# Shaping a minibinder interface against an acetyl transferase

Target acetyl transferase: MIRKYLCRKGEPTHGFDKDFAKVVYDSCKIFQHRNFDEYFFNLCGTIVYTDRWEYVVTEDGKITASMAFHREFDMHVGDCLSVLVALSTGDSKLFGGYKWIYQVAKELKIPFICITRETKPFNYEMVYKRVKI

Starting binder, 87 residues: MSKKQKKLKKFAKELIEEFKREHAKNRKDDDDSFVGILRRRQEDKEFFQDVQRRLLEFLKREGFTDESERADIIFEFVNALAEIFAQ

Computed backbone of the complex, before any changes:
Amino acid sequence: MIRKYLCRKGEPTHGFDKDFAKVVYDSCKIFQHRNFDEYFFNLCGTIVYTDRWEYVVTEDGKITASMAFHREFDMHVGDCLSVLVALSTGDSKLFGGYKWIYQVAKELKIPFICITRETKPFNYEMVYKRVKI
Amino acid sequence: MSKKQKKLKKFAKELIEEFKREHAKNRKDDDDSFVGILRRRQEDKEFFQDVQRRLLEFLKREGFTDESERADIIFEFVNALAEIFAQ
């Protein structure tokens, strides 16, 4: 099941519960730089401290993929829609979240999307994608 | 409510109120220059990290040994803290 949320700063996250966060933490070495409590505190804090969109995938009542993104002014491209966090236990339905980012960017006339993803342990790729508005 | 839970409730409330006071002081800084904006962002980050450290040390010190229980506490605490910024 796929659910989409528009969340204001201060509203609890829908897509990052303790069980999903633990599965992700155990699978990603860069998150294990800190213990789980520190990771989870930082994850929740990052998400709830911004106005954001949340895309949540559940299977049998459990979160299997989640994405949060927000609008920001990026130093390189200006007005953009940036992914705060995109995490999955291997569920390909996460890719529907990237389709939704483009739809939101088009509706709001935001010319860029910024995606950050791990390419290998401790190495991240930041990709700016132009949106046809 | 257990003694441990009563201590937690008091500790969390006091920590949130302390953070609220520090946030209000930071917002009174009217320096809208580039340097002023960067300073306020760094100060907020430092308060967030300090609040995190103090809560997690408290949980360890007071014998909250169950990871799932600690995660529930963290979730509720961060939500309460975030409401300060929503206002």

The site is mostly helical. Target residues F40, F41, C44, V48 and Y49 form a largely nonpolar strip, bordered by acidic D37 and E38, basic K18 and K22, and a loop bearing K9, G10, P12 and T13. The binder meets it with helices 2 and 3.

All structures and binding outcomes here are predictions, with no affinity measurements behind them. Each candidate applies several swaps to the reference, the best design so far, and is compared with it.

## Candidate 1

Predicted binding of the target after F48Q/Q52N/D72W deteriorates sharply. No reliable pose emerges, so only the old contacts offer clues. Binder F48 and Q52, in helix 2, both rest on target F41, while D72, in helix 3, forms a salt bridge with target K18. Tryptophan cannot replace that charge pair, though any of the swaps could contribute.

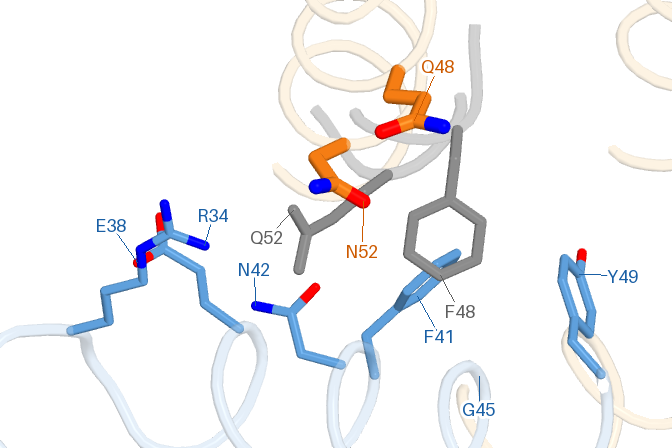
F48Q and Q52N laid onto the earlier pose near target E38, F41 and G45, with old side chains gray, new ones orange and target residues blue. Only one of the repeated predictions is pictured each time, with dashes for its possible hydrogen bonds; the discussion ignores those that don't recur across predictions.

## Candidate 2

If the binder undergoes I74M/F75L/F77Y, its complex is expected to form far less readily. All three sit in helix 3. M74 keeps target D37 and F41 but loses F40; L75 keeps C44 but loses T13 and F40; Y77 lets go of F41. Poorer coverage of the target's two phenylalanines is a plausible cause.

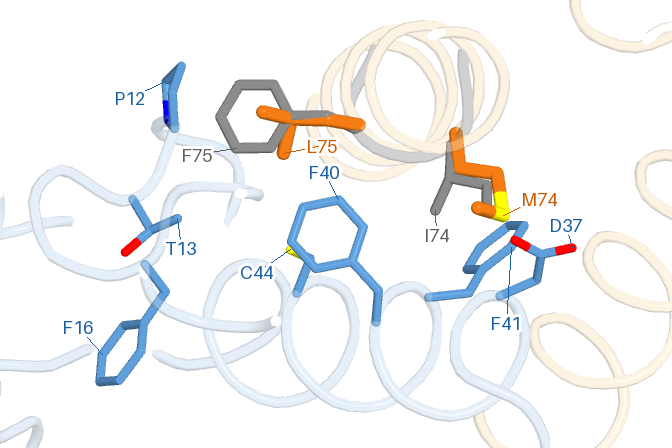
F75L and I74M beside target T13, F40, F41 and C44.

## Candidate 3

Per the model, F48L/Q52T/I74N/L81H probably impairs recognition severely, and no dependable pose results. In the reference, binder F48, Q52 and I74 all touch target F41, whereas L81 has no steady contact. Asparagine at 74 would place a polar amide against two aromatic rings, a likely liability.

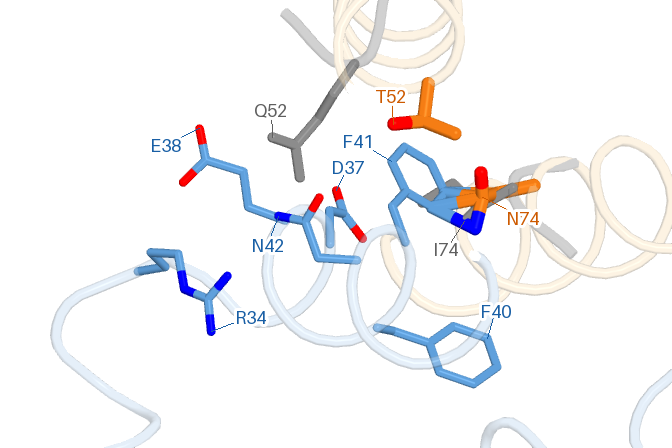
I74N and Q52T near target D37, E38, F40 and F41.

## Candidate 4

F48L/L55E/R70K/F85W brings a large predicted loss against the reference. The binder's placement is uncertain. L55E puts a charge where leucine covers target F41, which may be costly. R70K keeps the positive charge that pairs with target D37 but changes its geometry, and F85W adds bulk beside target Y49.

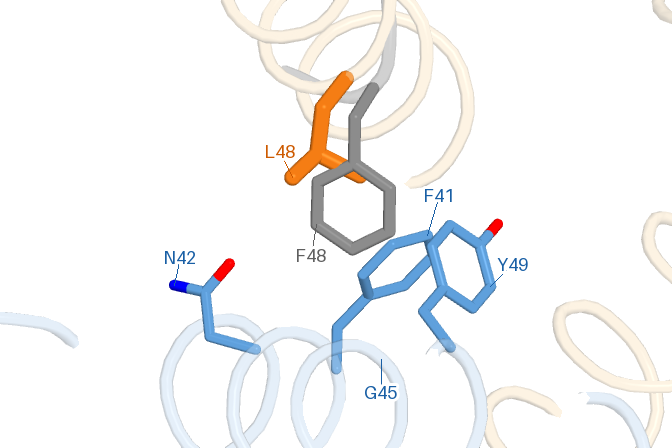
F48L laid onto the earlier pose near target F41, G45 and Y49.

## Candidate 5

The A71Y/I74F/F75Q/N79Y mutant looks like a major step backward in the prediction, which settles on no pose. Binder A71, I74 and F75 normally surround target F40, and N79 rests on target P12. Larger rings at 71 and 74 may crowd this patch, while glutamine at 75 makes it more polar.

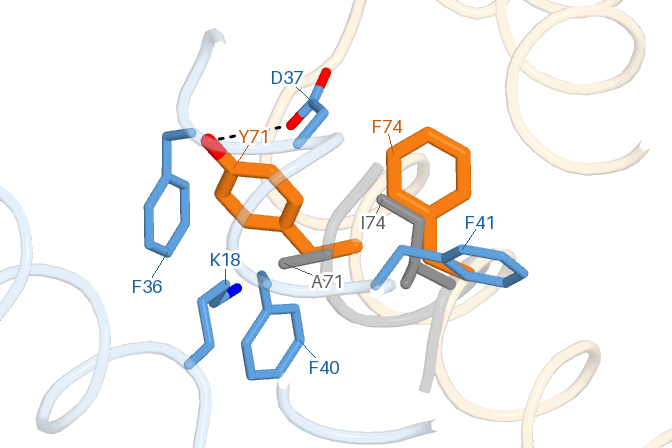
A71Y and I74F near target K18, D37, F40 and F41.

## Candidate 6

Modelled binding after F48W/F77L/V78M/F85L remains comparable. W48 retains target F41 and trades G45 for Y49, M78 still covers F41 and C44, and L85 still meets Y49. L77 loses F41, but binder V51 picks it up. These positions seem to tolerate some nonpolar reshuffling. The starting design remains the reference.

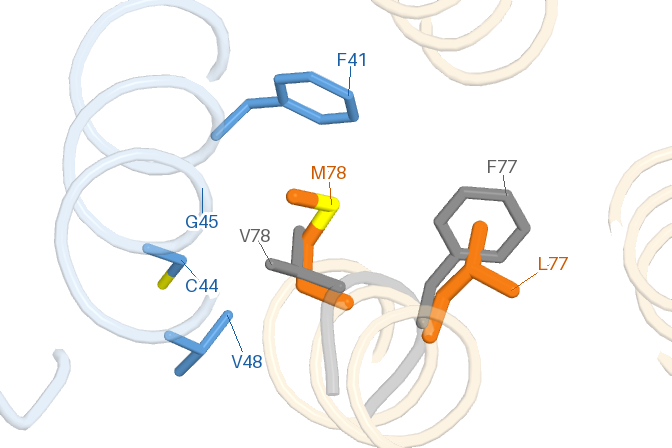
V78M and F77L beside target F41, C44 and V48.

## Candidate 7

With N79D/L81K/E83K/A86V, the complex is predicted to form much less readily. Toward the end of helix 3, D79 now only grazes target P12, and V86 only grazes target K9. K81 gains target Y49, while K83 makes no steady contact. A looser hold on the target loop may outweigh the new packing.

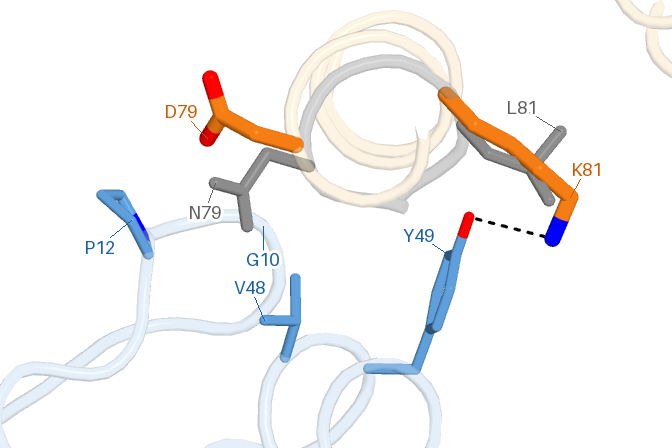
N79D and L81K near target G10, P12, V48 and Y49.

## Candidate 8

According to the model, F77L/L81K/F85L/A86R probably damages recognition badly. L77 loses target F41 and L85 keeps Y49, as in candidate 6, where both were tolerated. Suspicion therefore falls on K81, which has no steady target contact, and R86, which shifts from target K9 to G10. The contacts alone do not explain so large a loss.

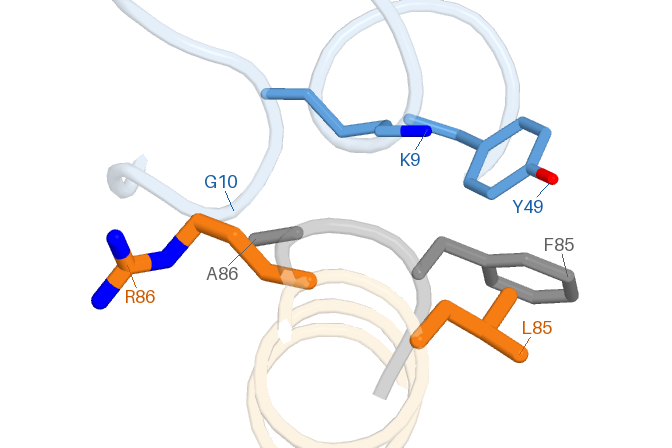
A86R and F85L near target K9, G10 and Y49.

## Candidate 9

For I74R/F75L/L81K/A82F, computed binding falls far below the reference. No trustworthy pose is found. Arginine at 74 might reach target D37, but it would bring charge into the packing against F40 and F41. Phenylalanine at 82 also demands much more room than the alanine facing target V48.

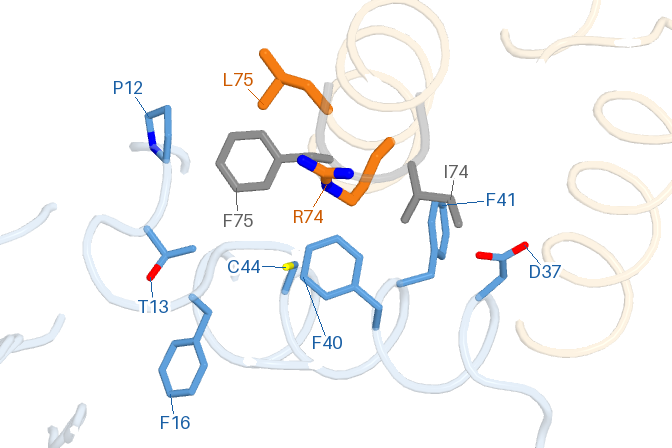
I74R and F75L near target D37, F40, F41 and C44.

## Candidate 10

The F48S/E67V/F85Y/A86S mutant looks like a step backward in the model. V67 keeps target F36 but gives up the salt bridge to K22. S48 leaves target F41, as does binder L55, and binder Q52 loses its hydrogen bond to the target's E38 backbone. Y85 and S86 keep their partners, so the cost probably arises elsewhere.

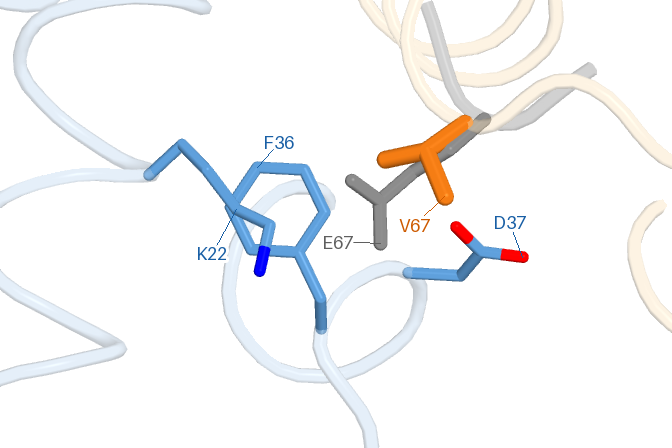
E67V beside target K22, F36 and D37.

## Candidate 11

Predicted binding after L55V/A71V/E83D/A86G deteriorates greatly, with no convincing pose. Valine shortens binder position 55, which covers target F41, and enlarges 71, which fits against target K18 and F40. Both valine and glycine also favor helices less than the residues they replace, so fit and helix stability may suffer together.

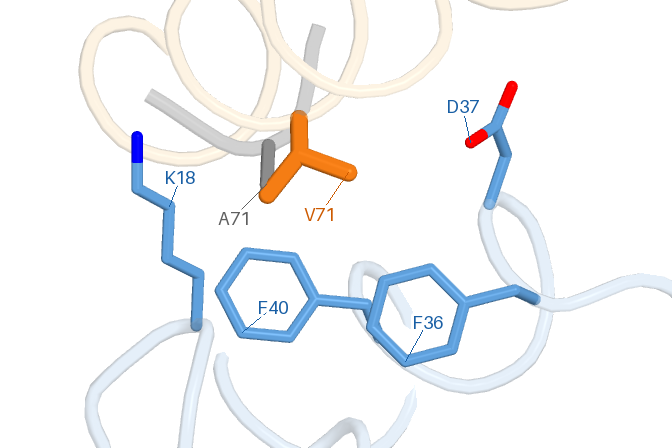
A71V near target K18, F36 and F40.

## Candidate 12

If the binder undergoes F48K/T65D/F75M/F85G, its complex is expected to form more readily. M75 preserves the contacts with target T13, F40 and C44, perhaps because flexible methionine reaches where leucine did not. K48 packs on target Y49 instead of F41 and G45. G85 relinquishes Y49 but forms a backbone hydrogen bond to target K9. D65, in a loop, has no steady target contact.

No swap can be credited alone, and all four carry forward into the new reference.

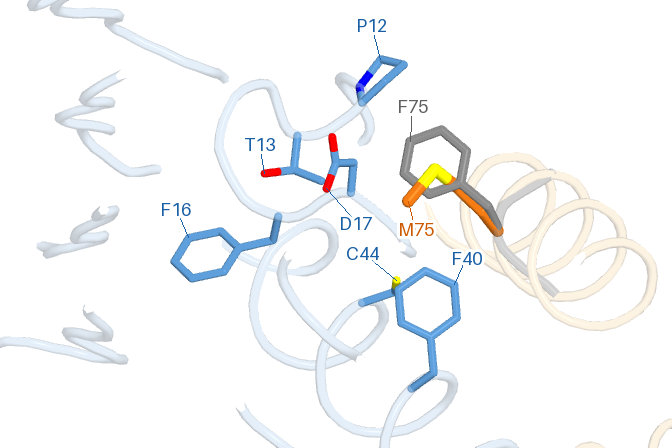
F75M beside target T13, F40 and C44.

## Candidate 13

Per the model, F77V/L81W/A82T probably impairs recognition severely. V77 loses target F41, W81 only brushes Y49, and T82 keeps V48 and Y49. Farther along, binder G85 and A86 both lose target K9. Added bulk at 81 and 82 may displace the end of the helix.

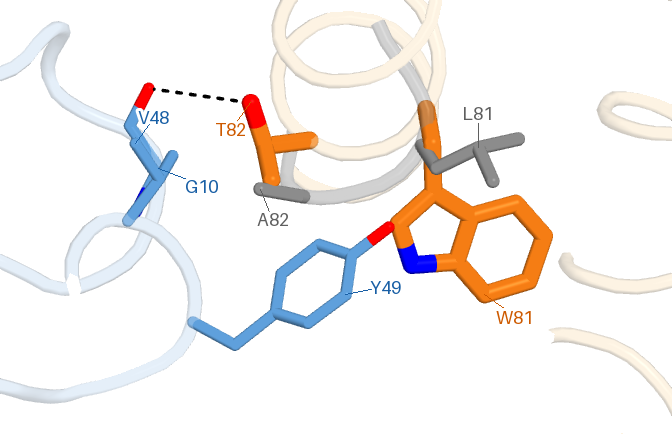
A82T and L81W near target G10, V48 and Y49.

## Candidate 14

Under E14K/Q52R/F77V/A82G, predicted binding holds steady, and the reference is kept. R52 retains target F41 and adds a hydrogen bond to N42. V77 loses F41 and G82 makes only light contacts, but binder V78 gains target V48. K14, in helix 1, has no steady target contact. Gains and losses may cancel.

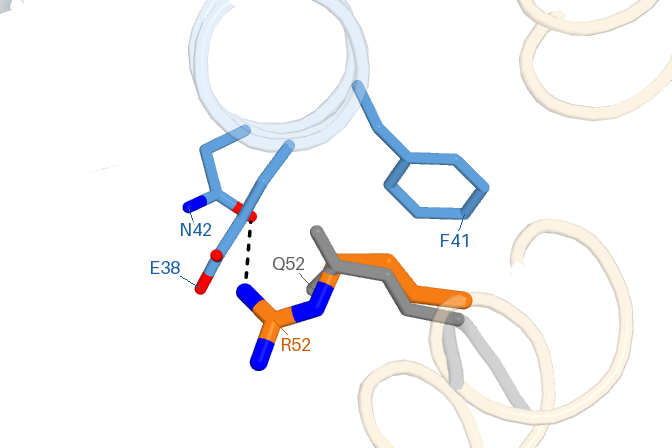
Q52R beside target E38, F41 and N42.

## Candidate 15

The R40S/R61K/F77V/N79L mutant looks like a setback in the prediction. Binder positions 40 and 61, in helix 2, make no steady target contact before or after. L79 keeps target P12 and adds V48, while V77 again loses F41. That loss was tolerated in candidate 14, so the contacts give no clear explanation.

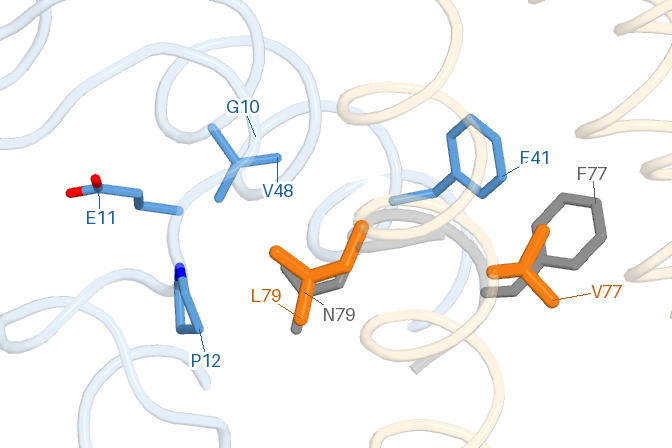
N79L and F77V near target P12, F41 and V48.

## Candidate 16

Modelled binding after I74V/N79D/L81V/A82Y deteriorates steeply, and the pose is unresolved. Valine trims the binder side chain spanning target D37, F40 and F41, while aspartate adds charge beside target P12. Tyrosine at 82 may be too large for the space against target V48 and Y49.

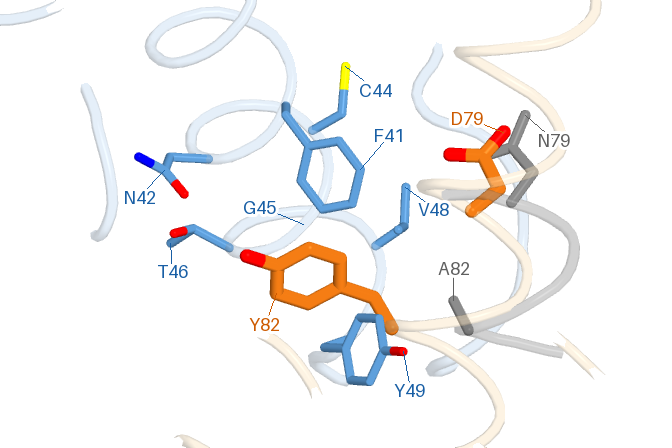
A82Y and N79D laid onto the earlier pose near target C44, G45, V48 and Y49.

## Candidate 17

With A71V/I74P/F77L, the complex is expected to form far less readily. No reliable pose is obtained. Proline lacks the backbone amide hydrogen needed within a helix, so it may distort helix 3 just where binder positions 71, 74 and 77 meet target F40 and F41.

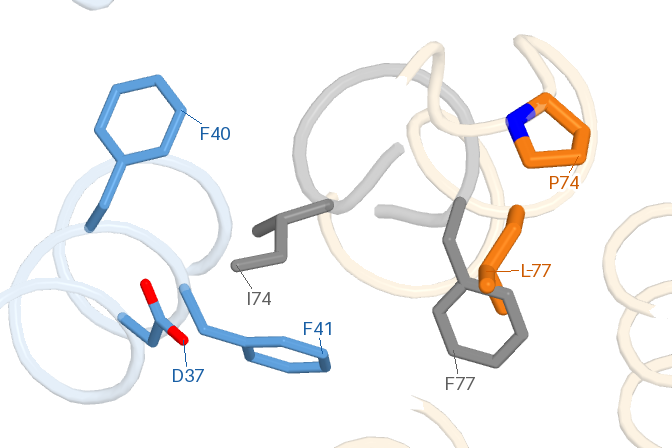
I74P and F77L laid onto the earlier pose near target D37, F40 and F41.

## Candidate 18

According to the model, Q52K/A82G/E83K probably enhances recognition. K52 retains target F41 and adds a salt bridge to E38 and a hydrogen bond to N42, despite lying near the like-charged R34. G82 touches the target only lightly, binder V78 gains target V48, and K83 merely grazes target G10.

The salt bridge, absent with arginine in candidate 14, is a plausible contributor, but no variant isolates it. All three swaps join the reference.

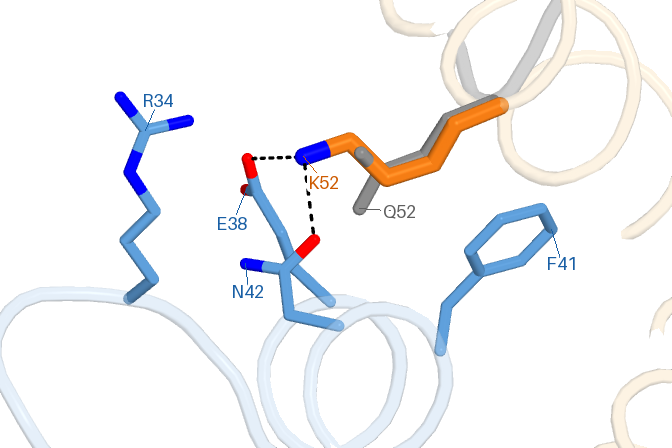
Q52K beside target R34, E38, F41 and N42.

## Candidate 19

F19V/S68E/N79H lowers predicted binding relative to the reference. E68 loses serine's hydrogen bond to target K18 and sits near target D19, where the two negative charges may repel. Binder V19 loses a faint contact with target Y49. H79 keeps target P12 and adds V48, but as in candidate 15, that extra contact accompanies a poorer result.

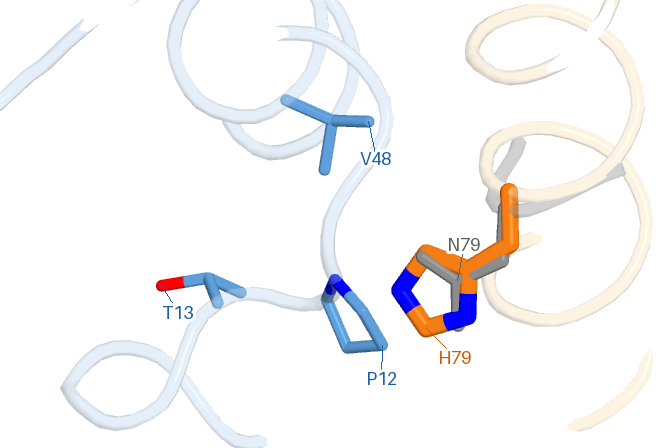
N79H beside target P12, T13 and V48.

## The resulting design

Candidate 18 is the best overall, with a confidently modelled interface and better predicted binding than the start. It carries F48K/Q52K/T65D/F75M/A82G/E83K/F85G.

Final binder: MSKKQKKLKKFAKELIEEFKREHAKNRKDDDDSFVGILRRRQEDKEFKQDVKRRLLEFLKREGFDDESERADIIMEFVNALGKIGAQ

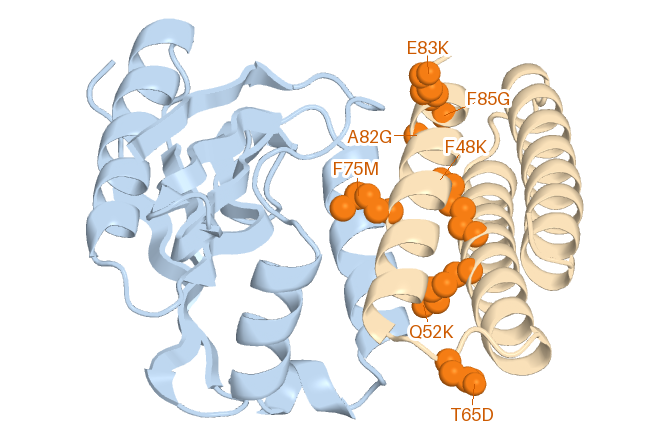
The final complex, with the target pale blue, the binder pale orange and side chains that differ from the start as orange spheres.

## What the target asks of a binder

Because the swaps come in groups, these preferences are inferences. The predictions favor a close-fitting nonpolar core over target F40, F41 and C44: a small alanine at binder position 71, isoleucine at 74, methionine or phenylalanine at 75, and leucine at 55, supported by V78 and F77. Every candidate altering 55, 71 or 74 fares much worse, whereas 48, 77, 78 and 85 accept some variation.

Around that core, the predictions favor complementary polar groups. Binder K52, E67, R70 and D72 pair with target E38, K22, D37 and K18, respectively, and binder S68 hydrogen-bonds to K18. Toward the end of helix 3, they favor keeping N79, L81 and A86, with a small residue at 82 and room for the backbone at 85 to meet target K9.

The changes to avoid, on this computed evidence, are polar or charged groups in the core, bulk at 71 or 82, proline within helix 3, and an acidic residue at 68 near target D19.